A protein surface that mixes carboxylates, hydrocarbon side chains and exposed backbone poses a problem: a partner must cover the nonpolar parts while compensating any polar group it strips of water. SufT, an Fe-S cluster assembly protein, presented such a surface to an 85-residue helical minibinder. All structures and outcomes here were computed rather than measured, and real binding may differ.

Target sequence: MQTEIITNREINAVQIPSGDPFTLPAGTAVIITQTLGGSYTVATQSGLARISSDDADALGIDPNEKASSSTGDALPSDASQEDQVWHQLKQVYDPEIPVDIVNLGLVYDCSISEQDGKNTVDIKMTLTAPGCGMGPVIAADAQARVMTVEGIDEANVDLVWDPAWNQDMISEEGRMKLGMV

Starting binder, the first incumbent: SHELKREMRRLLRQAQALDYRDKAAVQDMIDKMKRYKDKLLGQKINQVLAQTAIDRLKELRDTGNEYFLFKAIQFMRALHDAVMQ

Each candidate was made from, and compared with, the incumbent, the best binder so far.

The first candidate changed isoleucine 45 to valine, arginine 56 to leucine, phenylalanine 75 to valine and aspartate 81 to glutamate. On the target, the old side chains had respectively covered the strands around Ile31 and Ala43, paired with Glu96, rested against Leu48 and Glu96, and touched Gln2. Predicted binding dropped. The binder shifted, its Val45 reached only target Ile31, the salt bridge vanished, and positions 75 and 81 disengaged. Any of these losses could have contributed.

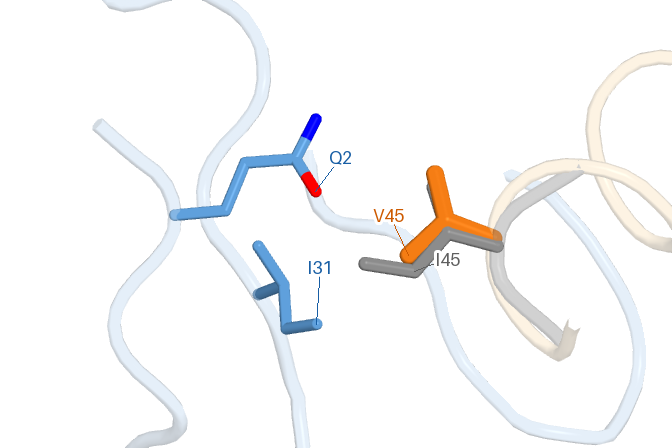
Isoleucine 45 to valine near target Ile31, with the old binder overlaid on the new pose (old side chain gray, new orange, target blue). Here and below, any dashes link polar atoms that lie close in one sampled model; the text goes by what most predictions agree on, which may be fewer bonds.

Next came phenylalanine 68 to methionine and phenylalanine 70 to tyrosine. The former ring had grazed target Ala129, and the latter had lain against target Leu178 and Met180. The pair was predicted to strengthen binding and became the incumbent. Binder Tyr70 kept both partners, Met68 remained peripheral, and Tyr67 now reached target Leu178, suggesting snugger local packing.

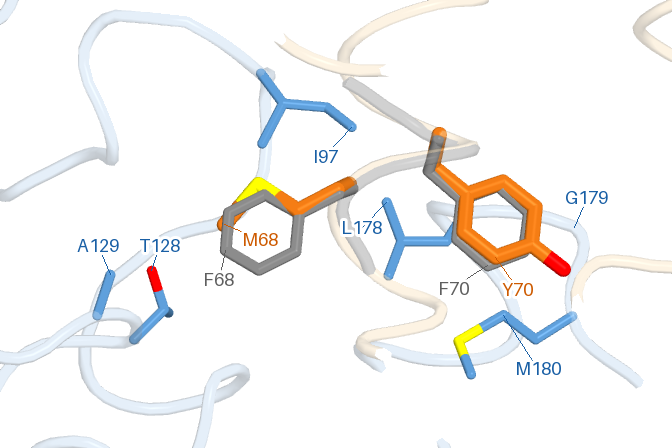
Phenylalanine 70 to tyrosine and phenylalanine 68 to methionine, with target Ala129, Leu178 and Met180.

The third candidate combined leucine 49 to methionine, arginine 56 to lysine, lysine 71 to tryptophan and alanine 78 to tyrosine. The leucine had touched target Ala43 and the alanine had grazed Thr33; both cations had paired with target Glu96, the lysine also with Asp94. The set was computed to be strongly affinity-reducing. Binder Tyr78 hydrogen-bonded to the target's Thr33 backbone, but the salt bridges disappeared, probably leaving the acidic loop poorly compensated.

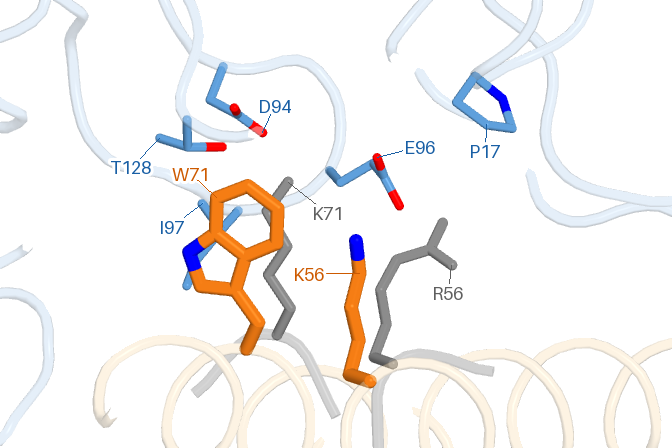
Lysine 71 to tryptophan and arginine 56 to lysine, with target Asp94, Glu96 and Ile97.

Asparagine 46 to valine, threonine 52 to methionine, phenylalanine 75 to lysine and aspartate 81 to glutamine followed. The asparagine had brushed target Ile31, the threonine and phenylalanine had shared Leu48, and the aspartate had met Gln2. Modelled binding fell. Binder Lys75 paired with target Glu96 but left Leu48, and binder Tyr67 lost its hydrogen bond to target Asp94 and contact with Ile97. The added ion pair apparently could not repay these losses.

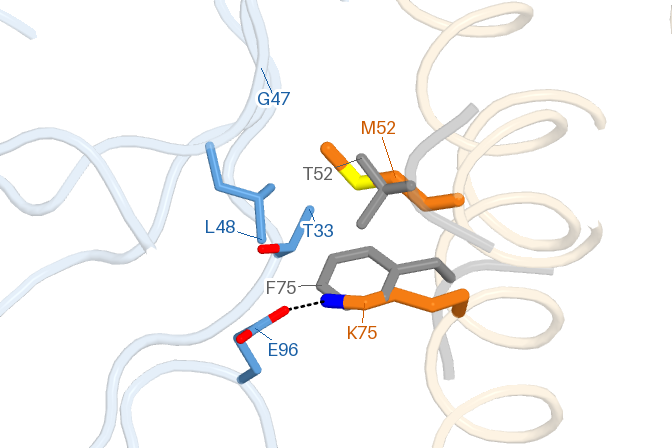
Phenylalanine 75 to lysine and threonine 52 to methionine, with target Leu48 and Glu96.

The fifth candidate changed isoleucine 45 to leucine, lysine 71 to tyrosine, phenylalanine 75 to lysine and aspartate 81 to serine. Their target partners had included, respectively, the strands, Asp94 and Glu96, Leu48, and Gln2. The prediction was much weaker binding. Binder Leu45 kept most contacts, Tyr71 hydrogen-bonded to target Asp94 and Thr128, and binder Lys75 paired with target Glu96. Losing the charge at 71 may have mattered, as may lost packing against target Leu178.

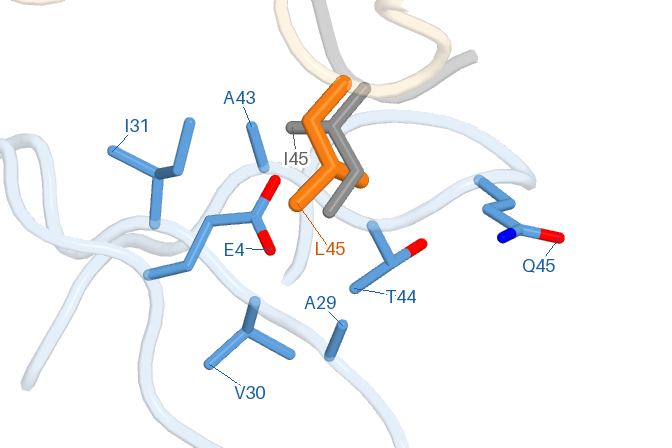
Isoleucine 45 to leucine, with target Ala29, Val30, Ile31 and Ala43.

Tyrosine 67 to leucine came with alanine 82 to tyrosine. The old tyrosine had hydrogen-bonded to target Asp94 amid Ile97, Leu104 and Trp165; the alanine had skimmed target Gln2 and Ile31. The pair was modelled as roughly affinity-neutral and was not retained. Binder Leu67 preserved much of the nonpolar packing, while Tyr82 bonded to the target's Ile32 backbone. The lost hydrogen bond was perhaps dispensable, or else offset.

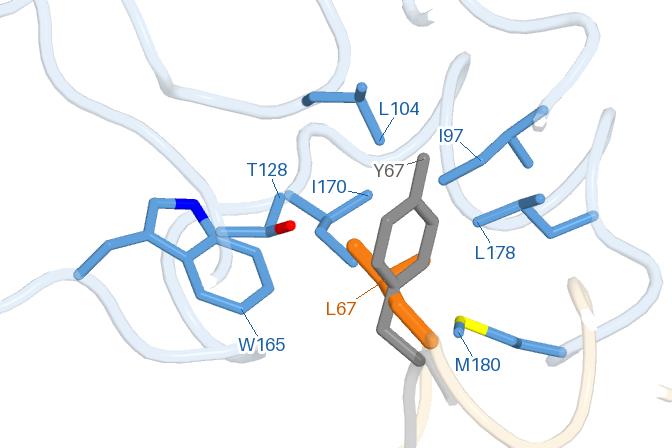
Tyrosine 67 to leucine among target Ile97, Leu104 and Trp165.

Glutamine 74 to tyrosine replaced a side chain only loosely touching target Thr33, Gln34, Glu96 and Pro98. Predicted binding rose, giving a new incumbent. The ring settled against target Ile97 and Pro98, and the residue hydrogen-bonded to the Thr33 backbone. Tyrosine plausibly suited this spot by offering both a nonpolar face and a polar tip.

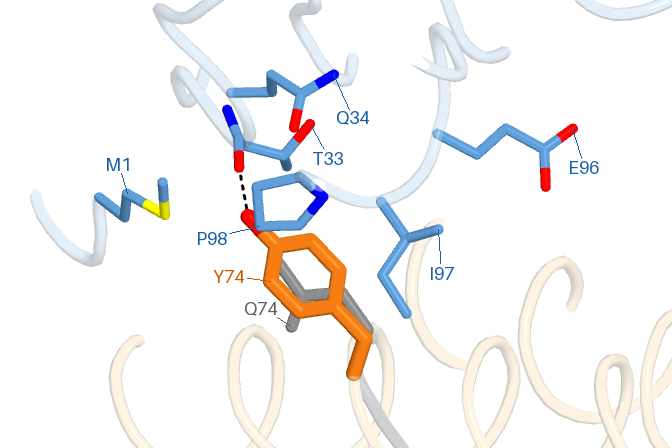
Glutamine 74 to tyrosine, with target Thr33, Ile97 and Pro98.

Glutamate 66 to histidine altered a residue lying against target Gln167 and Met180. Binding was expected to be about unchanged, and the incumbent stayed. The histidine left Met180 but made a backbone hydrogen bond to Gln167, seemingly an even trade.

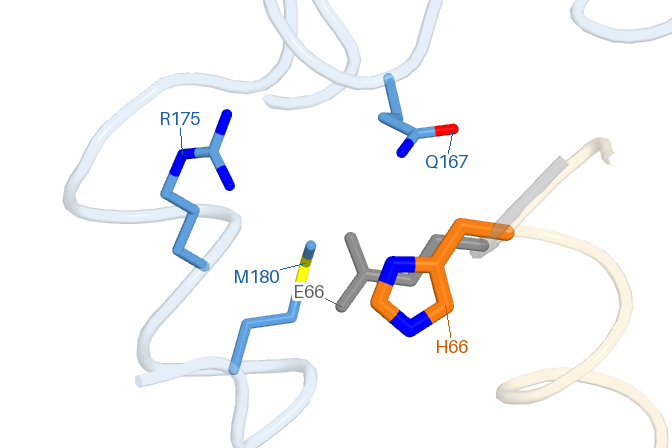
Glutamate 66 to histidine, with target Gln167, Arg175 and Met180.

Lysine 71 to arginine and phenylalanine 75 to proline came next. The lysine had bridged target Asp94 and Glu96, while the ring had covered target Thr33, Leu48 and Glu96. The pair was computed to reduce affinity. Of the two acids, the arginine held only Glu96. The proline made no lasting contact and, lacking an amide hydrogen, may have strained its helix.

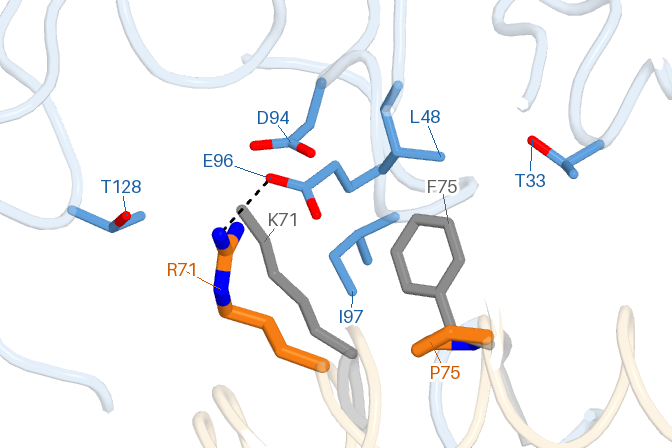
Lysine 71 to arginine and phenylalanine 75 to proline, with target Leu48, Asp94 and Glu96.

Tyrosine 70 to valine exchanged the ring resting on target Leu178 and Met180. Predicted binding dropped sharply. The valine touched target Trp165 instead, and binder Tyr67 lost target Thr128 and Leu178. The ring had probably both covered that patch and supported its neighbor.

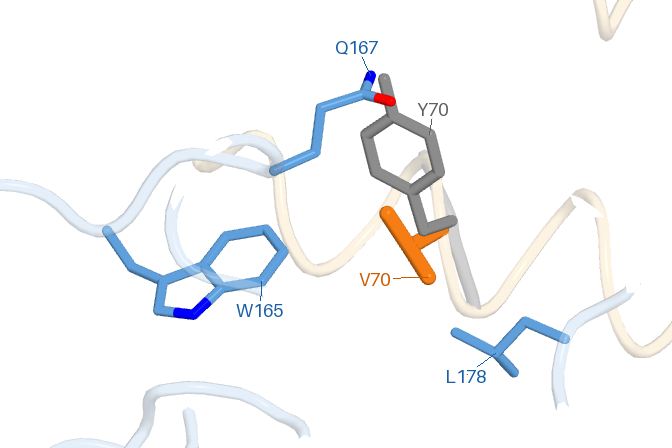
Tyrosine 70 to valine near target Trp165 and Leu178, with the old binder overlaid on the new pose.

The eleventh candidate changed lysine 39 to glutamate, threonine 52 to valine, alanine 78 to isoleucine and alanine 82 to arginine. Only the threonine had made firm contact, with target Leu48. The mutations were predicted to strengthen binding, and all entered the incumbent. The valine kept Leu48, the isoleucine reached target Thr33, and the arginine paired with target Glu4, lay against Ile31 and bonded to the Gln2 backbone. The glutamate stayed out of contact. Longer reach at 78 and 82 may have helped, though neither was tested alone.

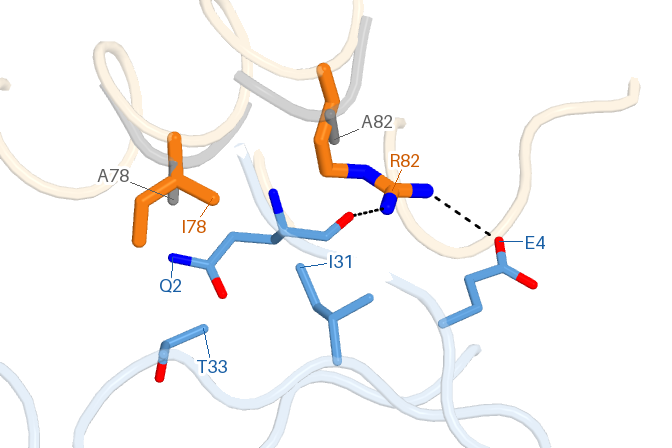
Alanine 82 to arginine and alanine 78 to isoleucine, with target Gln2, Glu4, Ile31 and Thr33.

Valine 52 to phenylalanine, tyrosine 74 to lysine, arginine 82 to histidine and glutamine 85 to tyrosine followed. Their target partners had included, respectively, Leu48, Thr33 and Pro98, Glu4, and marginally Met1. The set was modelled as affinity-reducing. The lysine formed new hydrogen bonds and the phenylalanine reached target Ile16 and Pro17, so the contacts offered no simple explanation. One possible cost was that the histidine held target Glu4 by a hydrogen bond instead of a salt bridge.

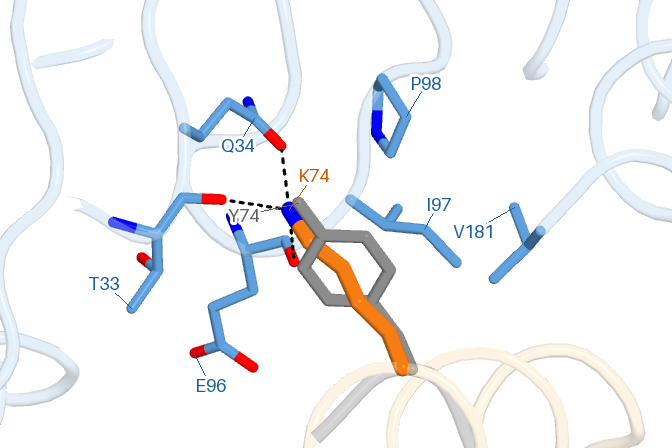
Tyrosine 74 to lysine, with target Thr33, Gln34, Glu96 and Pro98.

Asparagine 65 to phenylalanine accompanied glutamate 66 to aspartate. The asparagine had bonded to the target's Thr128 backbone, and the glutamate had paired with target Arg175. Predicted binding stayed about level, and the incumbent remained. The aspartate kept the salt bridge, while the ring's packing around target Trp165 perhaps offset the lost hydrogen bond.

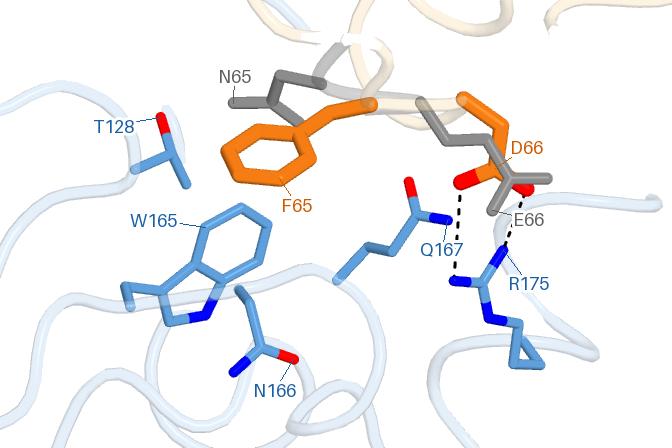
Asparagine 65 to phenylalanine and glutamate 66 to aspartate, with target Thr128, Trp165 and Arg175.

Arginine 56 to valine replaced an ionic partner of target Glu96. The mutation was expected to weaken binding. Short and neutral, valine found no stable contact, and binder Glu66 also parted from target Arg175. The arginine's charge and reach had probably helped seat the binder.

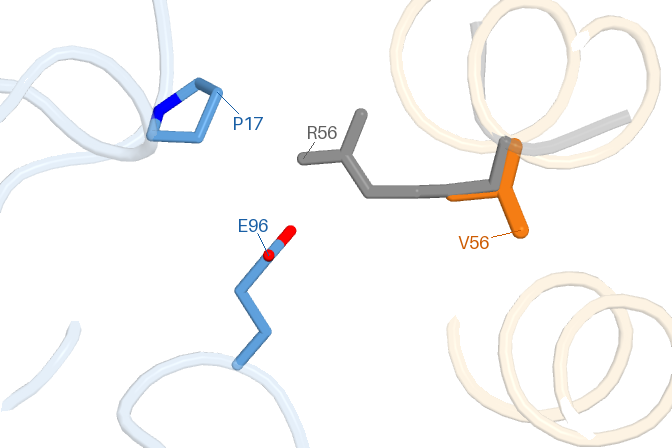
Arginine 56 to valine, with target Pro17 and Glu96.

Another candidate changed lysine 44 to alanine, glutamate 66 to threonine, tyrosine 74 to phenylalanine and arginine 77 to tyrosine. These had respectively engaged target Gln45, Arg175, and the backbones of Thr33 and Val181. The computed effect was reduced affinity. The phenylalanine still covered target Ile97 and Pro98, and the threonine bonded to target Gln167, but the salt bridge and both backbone hydrogen bonds were gone, possibly sharing the cost.

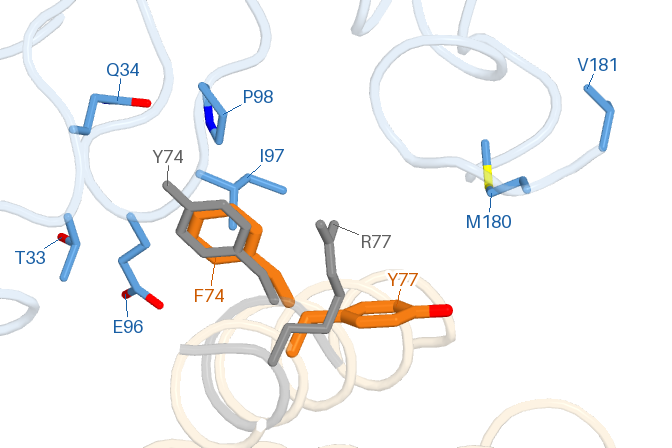
Tyrosine 74 to phenylalanine and arginine 77 to tyrosine, with target Thr33, Pro98 and Val181.

Tyrosine 67 to threonine, lysine 71 to asparagine, aspartate 81 to valine and glutamine 85 to lysine were tried together. The first two had held the target's Asp94 loop, while the others had made little or no contact. Modelled binding fell steeply. The threonine retained only target Ile97 and Trp165, and the asparagine only Ile97, suggesting too little bulk and charge for this region.

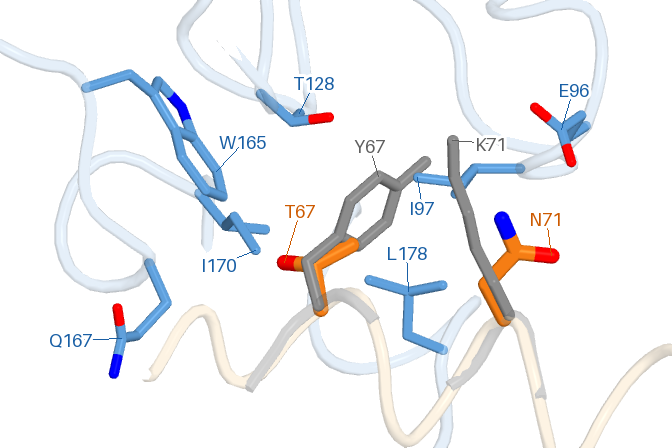
Tyrosine 67 to threonine and lysine 71 to asparagine, with target Glu96, Ile97 and Trp165.

The best design was therefore the eleventh candidate, predicted to bind far better than the start. It had acquired Glu39, Val52, Met68, Tyr70, Tyr74, Ile78 and Arg82.

Final binder: SHELKREMRRLLRQAQALDYRDKAAVQDMIDKMKRYKDELLGQKINQVLAQVAIDRLKELRDTGNEYMLYKAIYFMRILHDRVMQ

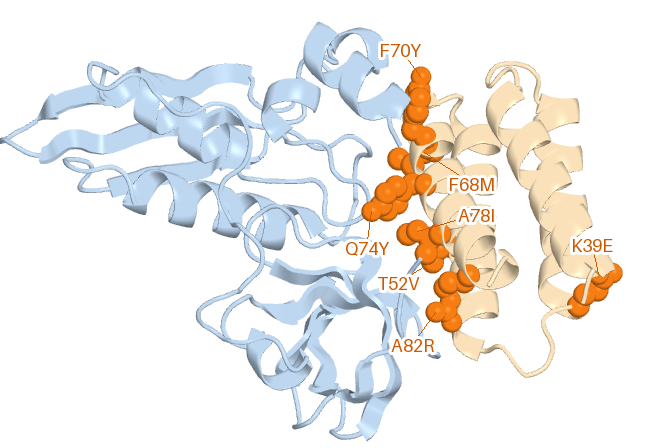
The final complex, with the target pale blue, the binder pale orange and mutated side chains as orange spheres.

The predictions favored cations facing the target's acidic loop: binder Arg56 against Glu96, and binder Lys71 against both Asp94 and Glu96. Around them, they favored a large hydrophobic residue at binder position 67, an aromatic ring at 70 over target Leu178, and tyrosine at 74 linking target Pro98 to the Thr33 backbone. Combined mutations gave less direct support for nonpolar binder residues at 45, 52, 75 and 78 along the target strands, and for arginines at 77 and 82 near target Val181 and Glu4. Binder positions 65 and 66 tolerated some variation. The predictions disfavored valine at 56 or 70 and every combination that replaced binder Lys71 or Phe75, even when new hydrogen bonds appeared.